Student: The target is a bacterial DUF6455 domain-containing protein.

Target sequence: MPLLSLYKRMMRKADLMERMIDTVDVRDALETRADHANVLRRAANRCMTCAEPDACQSWLAEHDHADEAPGYCRNHDMFERLKHDIEAERLTHA

Starting minibinder: NRKKRLKKRAYRIYRKLIRLLKRLEENGDEESELEVIAGRAILEPFFYLITGKPFTASEITAETLEEAIENADEDDLDFVEFSLDEIEEVLNQ

The predicted pose of the binder on its target:
């Protein structure tokens, strides 16, 4: 059932992306952006093309929280940008 | 050029996929029905991921696919190529 298998692989990668967003604690930063829907779309695209879903799944099983995504994560730089942007926003309201 | 090659490839693969889904619908058994459901369920997310716009499976045509590729940037084209590779692998089974 190759189409069902492809569908399940897509759903797995979407789940891994959502768990990574929560584990590196960027959900709030993401949701405050006016363009958050497009940021999520781009993040999902990177995860769909990712060659490391097994490594990602194992890493997530070992981390309830982390300051930073693993180096192989194609969304790593975007997560770091989100954290930087929300920290700068907080400083302007301090 | 890249967009021209991808449009031609996408058209061929899309047509093959639609023919496969039609044959599976005509089989009428439970496995074929699940494959049709999965195949339709894949097209909408792939098209959304390429375009940023929601489309139903019936709104995805050769024309809308070519337009999506024409308007894509290099990152979106990388995803288009990945998607065509995945679907083509299915079609070769």

Tutor: All structures and outcomes here are computed predictions, untested by experiment.

Student: The first round is L34Q/I50Q. Binder Leu34 rests against target Met1, and binder Ile50 grazes target Arg41. What happens?

Tutor: Predicted binding hardly changes, so the parent sequence stays. Gln34 still meets Met1, while Gln50 has no lasting contact. Elsewhere, new salt bridges may offset lost backbone hydrogen bonds.

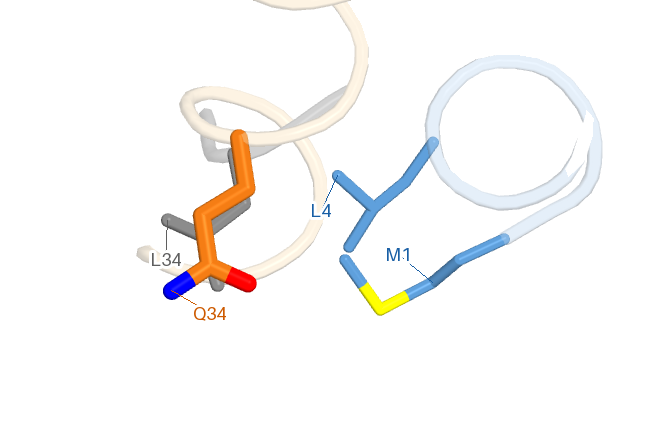
L34Q near target Met1 and Leu4, with the old binder overlaid on the new pose; the old side chain is gray, the new orange and target residues blue. Throughout, dashed lines are the polar contacts of just the one model drawn; a bond that most other predictions lack is treated as absent in the text.

Student: What about E35V? In binder helix 2, Glu35 touches target Met1, Pro2 and Leu3, and hydrogen-bonds to the backbone of Leu3 and Leu4.

Tutor: The modelled interaction gets much weaker, and no reliable pose emerges. Valine's side chain cannot form those hydrogen bonds, which probably anchor the start of the target helix.

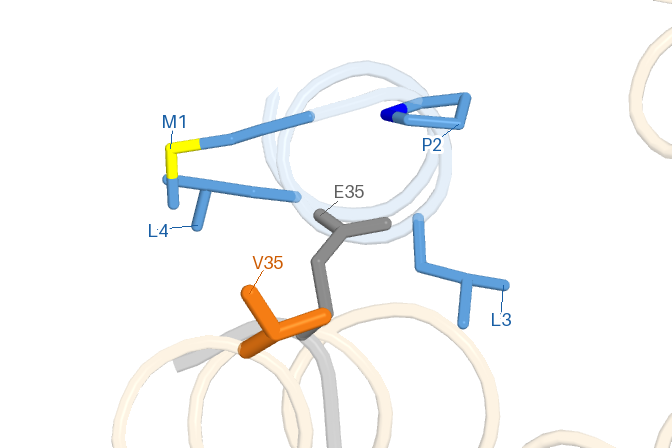
E35V overlaid on the earlier pose, beside target Met1 through Leu4.

Student: And L24K? Leu24, in binder helix 1, only brushes target Leu3.

Tutor: Predicted binding stays level. Lysine brushes Leu3 too, suggesting a peripheral position. The mutation isn't kept.

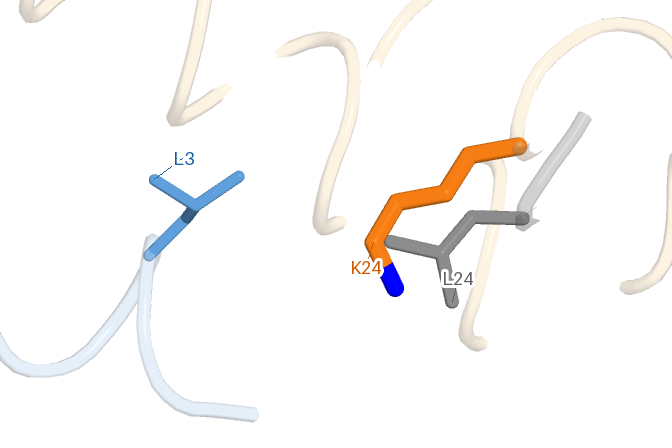
L24K beside target Leu3.

Student: Binder Leu49 lies against target Asn45, and its backbone hydrogen-bonds to target Arg41 and Asn45. What does L49I do?

Tutor: That variant is predicted to bind more weakly. Ile49 still touches Asn45 but loses the hydrogen bond to it, perhaps because branching near the backbone alters the fit.

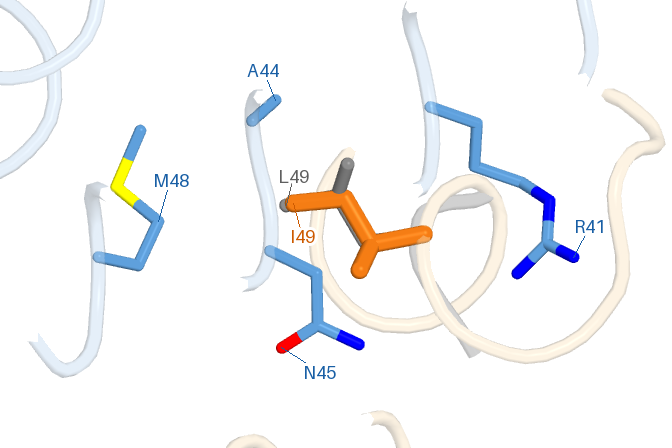
L49I among target Arg41, Ala44, Asn45 and Met48.

Student: How does I42N fare? Binder Ile42 nestles among target Leu3, Leu6, Tyr7 and Met10.

Tutor: The modelled interaction is about as strong, and the parent sequence stands. Asn42 touches Leu6 and Tyr7 and hydrogen-bonds to the backbone of Leu3 and Tyr7, possibly compensating for lost hydrophobic contact.

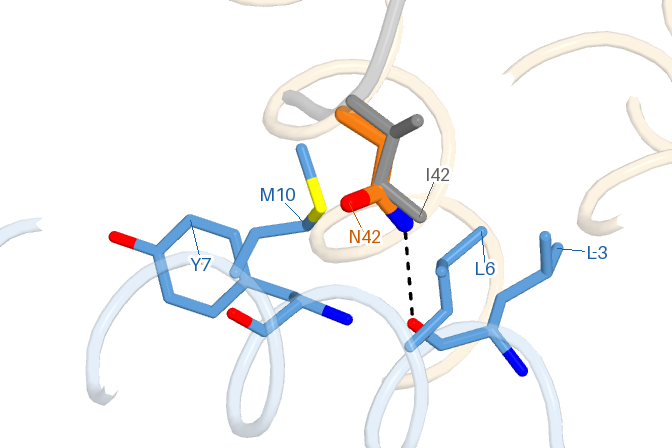
I42N among target Leu3, Leu6, Tyr7 and Met10.

Student: Next door, binder Ala41 touches target Tyr7. What about A41L?

Tutor: There is little change in predicted binding, so alanine stays. Leucine meets the same ring, and its extra bulk apparently adds nothing.

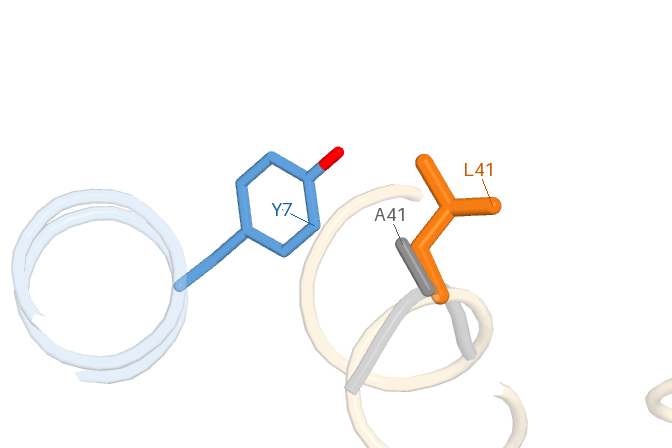
A41L beside target Tyr7.

Student: And G39L, where binder Gly39 just reaches target Leu3?

Tutor: The modelled interaction weakens. Leu39 finds no stable partner, binder Glu31 leaves target Met1, and binder Glu35 loses its contact with target Pro2 and its hydrogen bond to Leu3. The added bulk may displace the target's tip.

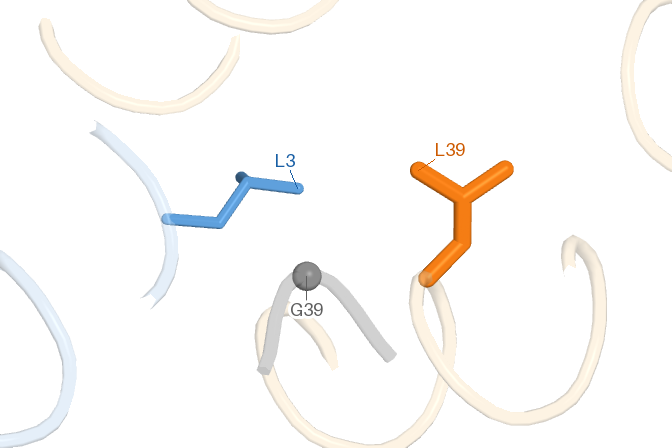
G39L beside target Leu3.

Student: Asp76, in binder helix 4, forms salt bridges with target Arg41 and Arg42. What follows from D76A?

Tutor: It is predicted to bind much more tightly and becomes the parent sequence. Ala76 only skims target Arg41 and Asn45, but binder Asp73 gains a salt bridge to Arg41, and binder Asp75 gains one to target Arg46. Some helix 2 packing is lost. Thinning a crowded acidic cluster may let the remaining aspartates pair better.

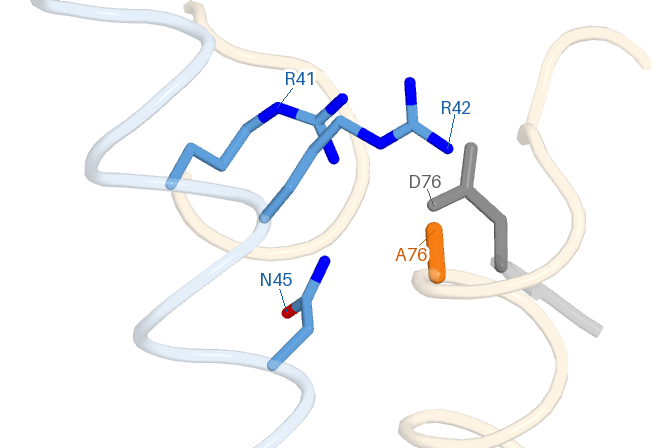
D76A near target Arg41, Arg42 and Asn45.

Student: What about L34P/E86D? Binder Leu34 touches target Met1, while binder Glu86 touches target Leu6 and pairs with target Arg9.

Tutor: Weaker binding is predicted. Pro34 and Asp86 keep the packing, but the Arg9 salt bridge goes, as does binder Glu31's contact with Met1. Aspartate may be too short, or proline may distort helix 2; this round cannot separate them.

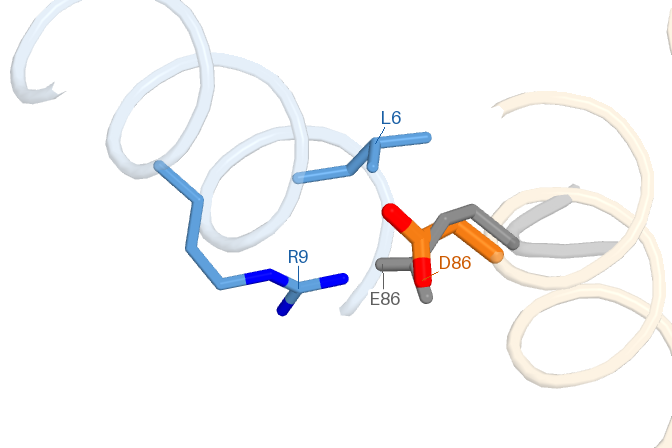
E86D near target Leu6 and Arg9.

Student: And L24V/A76V? Binder Leu24 lightly touches target Leu3, as binder Ala76 does target Arg41 and Asn45.

Tutor: Together they weaken the modelled interaction. Val24 has no persistent contact, Val76 remains marginal, and binder Asp73 loses its bridge to Arg41. Valine might crowd that pairing, though either mutation could be responsible.

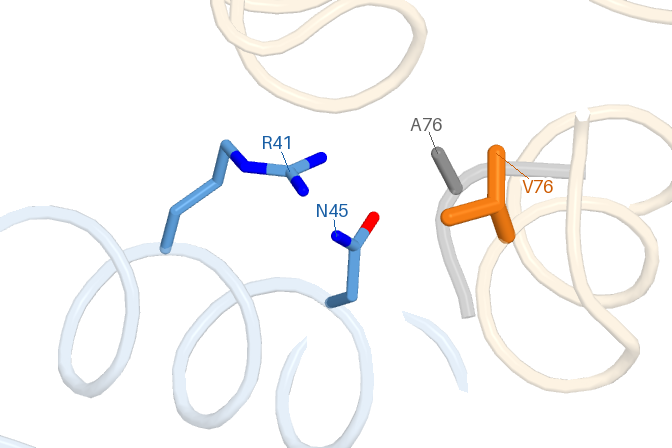
A76V near target Arg41 and Asn45.

Student: Near the end of binder helix 4, Val90 sits against target Pro2 and Leu3. What does V90A do?

Tutor: The design is predicted to bind more weakly. Ala90 reaches only Pro2, so it is probably too small to cover this nonpolar patch.

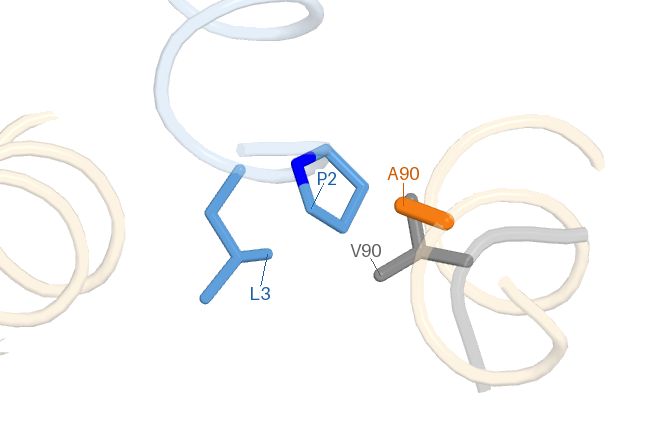
V90A beside target Pro2 and Leu3.

Student: How about A41G/L49F? Binder Ala41 meets target Tyr7. Binder Leu49 now lies against target Met48, with its backbone hydrogen bonds intact.

Tutor: The modelled interaction gets far weaker. Gly41 scarcely reaches Tyr7, while Phe49 keeps the hydrogen bonds and touches target Ala44 and Met48. Glycine may loosen the helix, and the ring may fit poorly, but neither effect is isolated.

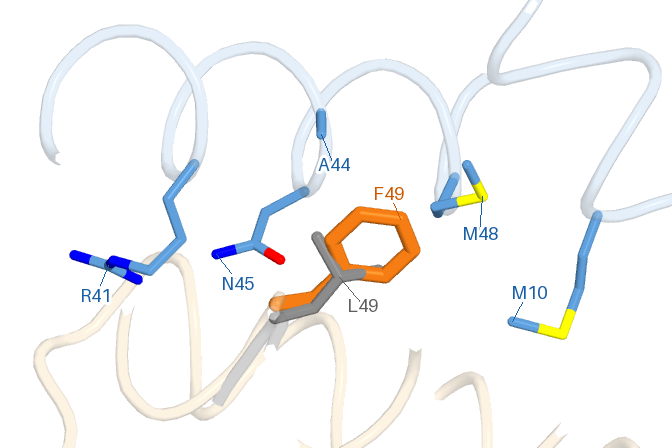
L49F among target Met10, Arg41, Ala44, Asn45 and Met48.

Student: Binder Phe82 covers target Met48 and Thr49. What happens with F82Q?

Tutor: Predicted binding weakens. Gln82 touches Thr49 and hydrogen-bonds to the Met48 backbone, while binder Glu86 loses its bridge to target Arg9. The new bond seemingly cannot replace the ring's broad nonpolar surface.

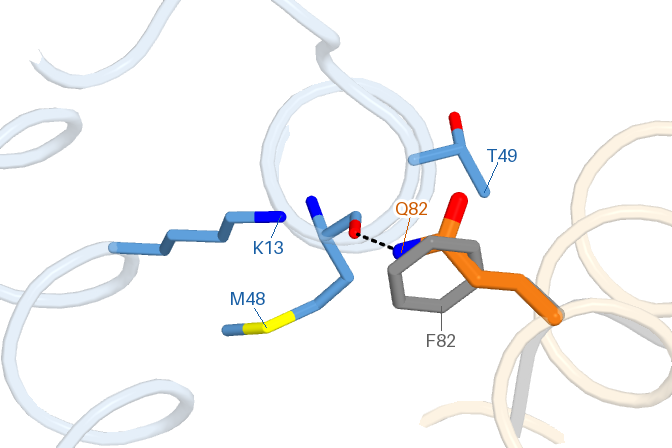
F82Q near target Lys13, Met48 and Thr49.

Student: And L17F/P45I? In the parent sequence, Leu17 of helix 1 touches target Leu3, and Pro45 of helix 2 has no consistent target contact.

Tutor: The modelled interaction gets stronger, and both mutations join the parent sequence. Phe17 still meets Leu3, and Ile45 settles against target Tyr7 and Met10. Binder Ile42 regains Leu3, and binder Ile50's backbone hydrogen-bonds to target Arg41. Fuller hydrophobic packing or a more regular helix could explain it, but neither mutation alone can be credited.

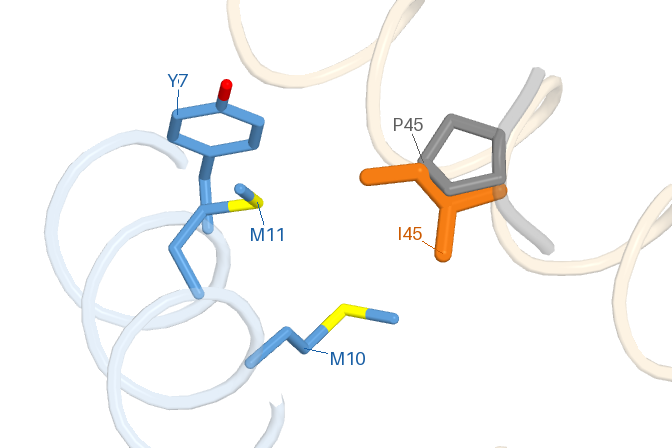
P45I near target Tyr7, Met10 and Met11.

Student: What about E35D/V80A? Binder Glu35 still holds target Met1 through Leu4, while binder Val80 has no regular partner on the target.

Tutor: Predicted binding is much the same, so neither is kept. Asp35 loses target Pro2 but preserves both hydrogen bonds to the target backbone. Set beside E35V, this suggests that the carboxylate matters more than side-chain length.

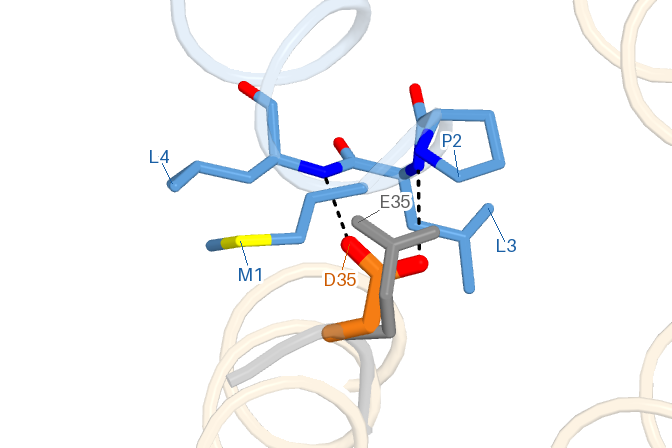
E35D beside target Met1 through Leu4.

Student: How does I45V/E86Q fare? Binder Ile45 touches target Tyr7 and Met10, and binder Glu86 engages target Leu6 and Arg9.

Tutor: The modelled interaction holds steady, leaving the parent sequence in place. Val45 meets target Met10 and Met11, and Gln86 keeps Leu6 without the salt bridge. Losing that bridge therefore may not explain the L34P/E86D result.

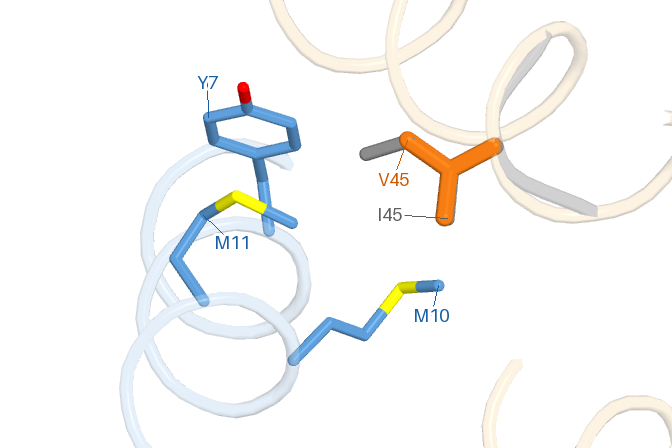
I45V near target Tyr7, Met10 and Met11.

Student: And A41S/D75N? Binder Ala41 contacts target Tyr7, and binder Asp75 forms salt bridges with target Arg42 and Arg46.

Tutor: It is predicted to bind about as tightly and isn't adopted. Ser41 retains Tyr7. Asn75 rests on Arg42 and hydrogen-bonds to target Asn45, perhaps offsetting its lost bridges and the one binder Asp73 loses to target Arg41.

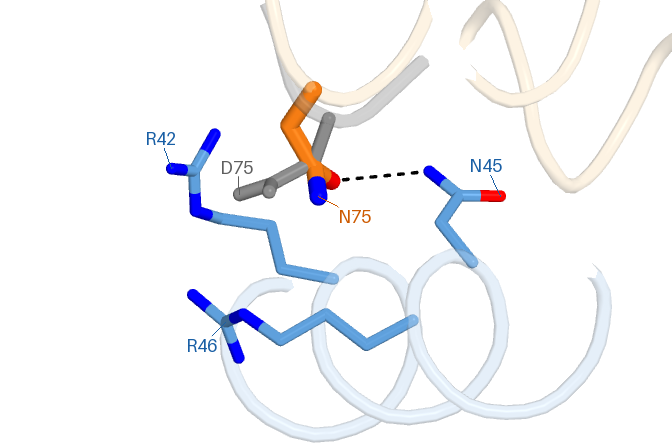
D75N near target Arg42, Asn45 and Arg46.

Student: Tyr11, in binder helix 1, makes no sustained target contact. What does Y11K do?

Tutor: Predicted binding barely moves, and tyrosine stays. Lysine doesn't engage the target either, as expected outside the interface.

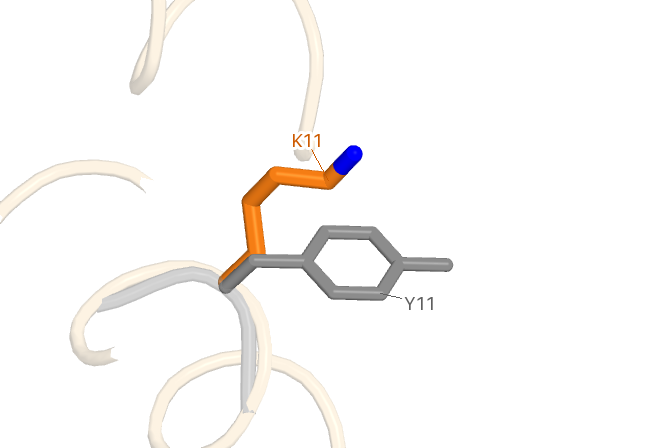
Y11K, with no target residue close enough to draw.

Student: What about L49M? Binder Leu49 touches target Met48, and its backbone bonds to target Arg41 and Asn45.

Tutor: The modelled interaction gets weaker. Met49 keeps the hydrogen bonds but trades Met48 for target Ala44 and Asn45. Binder Tyr48 gains contact with Arg41, while binder Asp73 loses its bridge there. Along with the isoleucine and phenylalanine variants, this suggests that leucine's shape matters beyond its hydrophobicity.

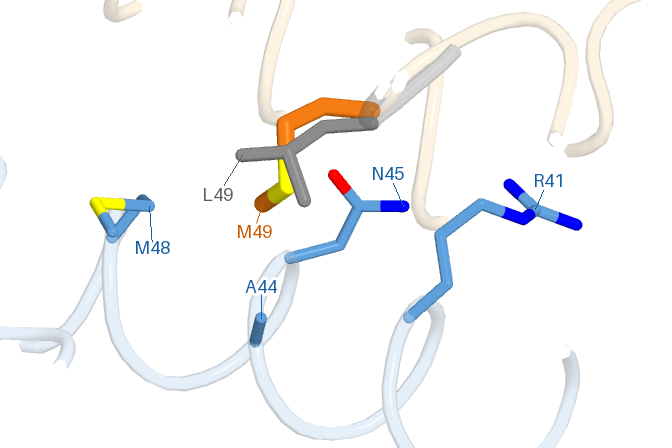
L49M among target Arg41, Ala44, Asn45 and Met48.

Student: Which design comes out best?

Tutor: The one carrying L17F/P45I/D76A, which is predicted to bind much more tightly than the starting design.

Final sequence: NRKKRLKKRAYRIYRKFIRLLKRLEENGDEESELEVIAGRAILEIFFYLITGKPFTASEITAETLEEAIENADEDALDFVEFSLDEIEEVLNQ

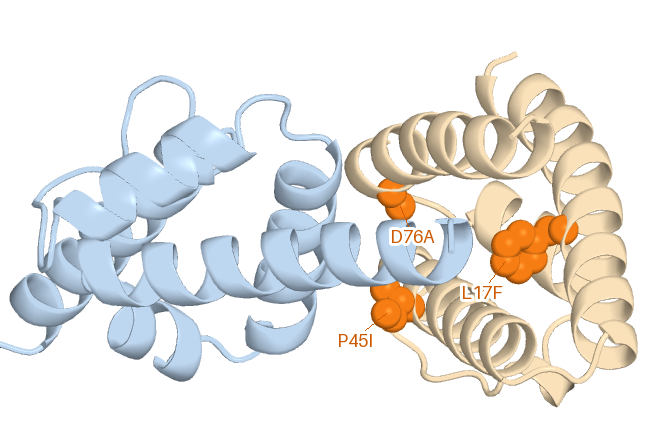
The final complex, with the target pale blue, the binder pale orange and the L17F/P45I/D76A side chains as orange spheres.

Student: So what does this target want from a binder?

Tutor: The predictions favor an acidic side chain at binder position 35, hydrogen-bonding to the backbone of target Leu3 and Leu4. They also favor nonpolar cover for target Pro2, Leu3, Leu6, Tyr7 and Met10, supplied by binder Phe17, Ala38, Ala41, Ile42, Ile45 and Val90. There is some latitude: position 41 tolerates leucine or serine, 42 asparagine and 45 valine.

Around target Asn45, Met48 and Thr49, the favored design presents Leu49, Phe82 and the unvaried Phe79. Facing target Arg41, Arg42 and Arg46, it has Asp73 and Asp75, with a small alanine at 76 rather than another acid. Neutral amides are tolerated at binder positions 75 and 86, so not every salt bridge appears essential.

On the binder, the predictions argue against valine at 35, bulk at 39, replacing Leu49, glutamine at 82 and shrinking Val90. Proline at 34, glycine at 41 and valine at 76 are also suspect, though each appears only alongside another mutation.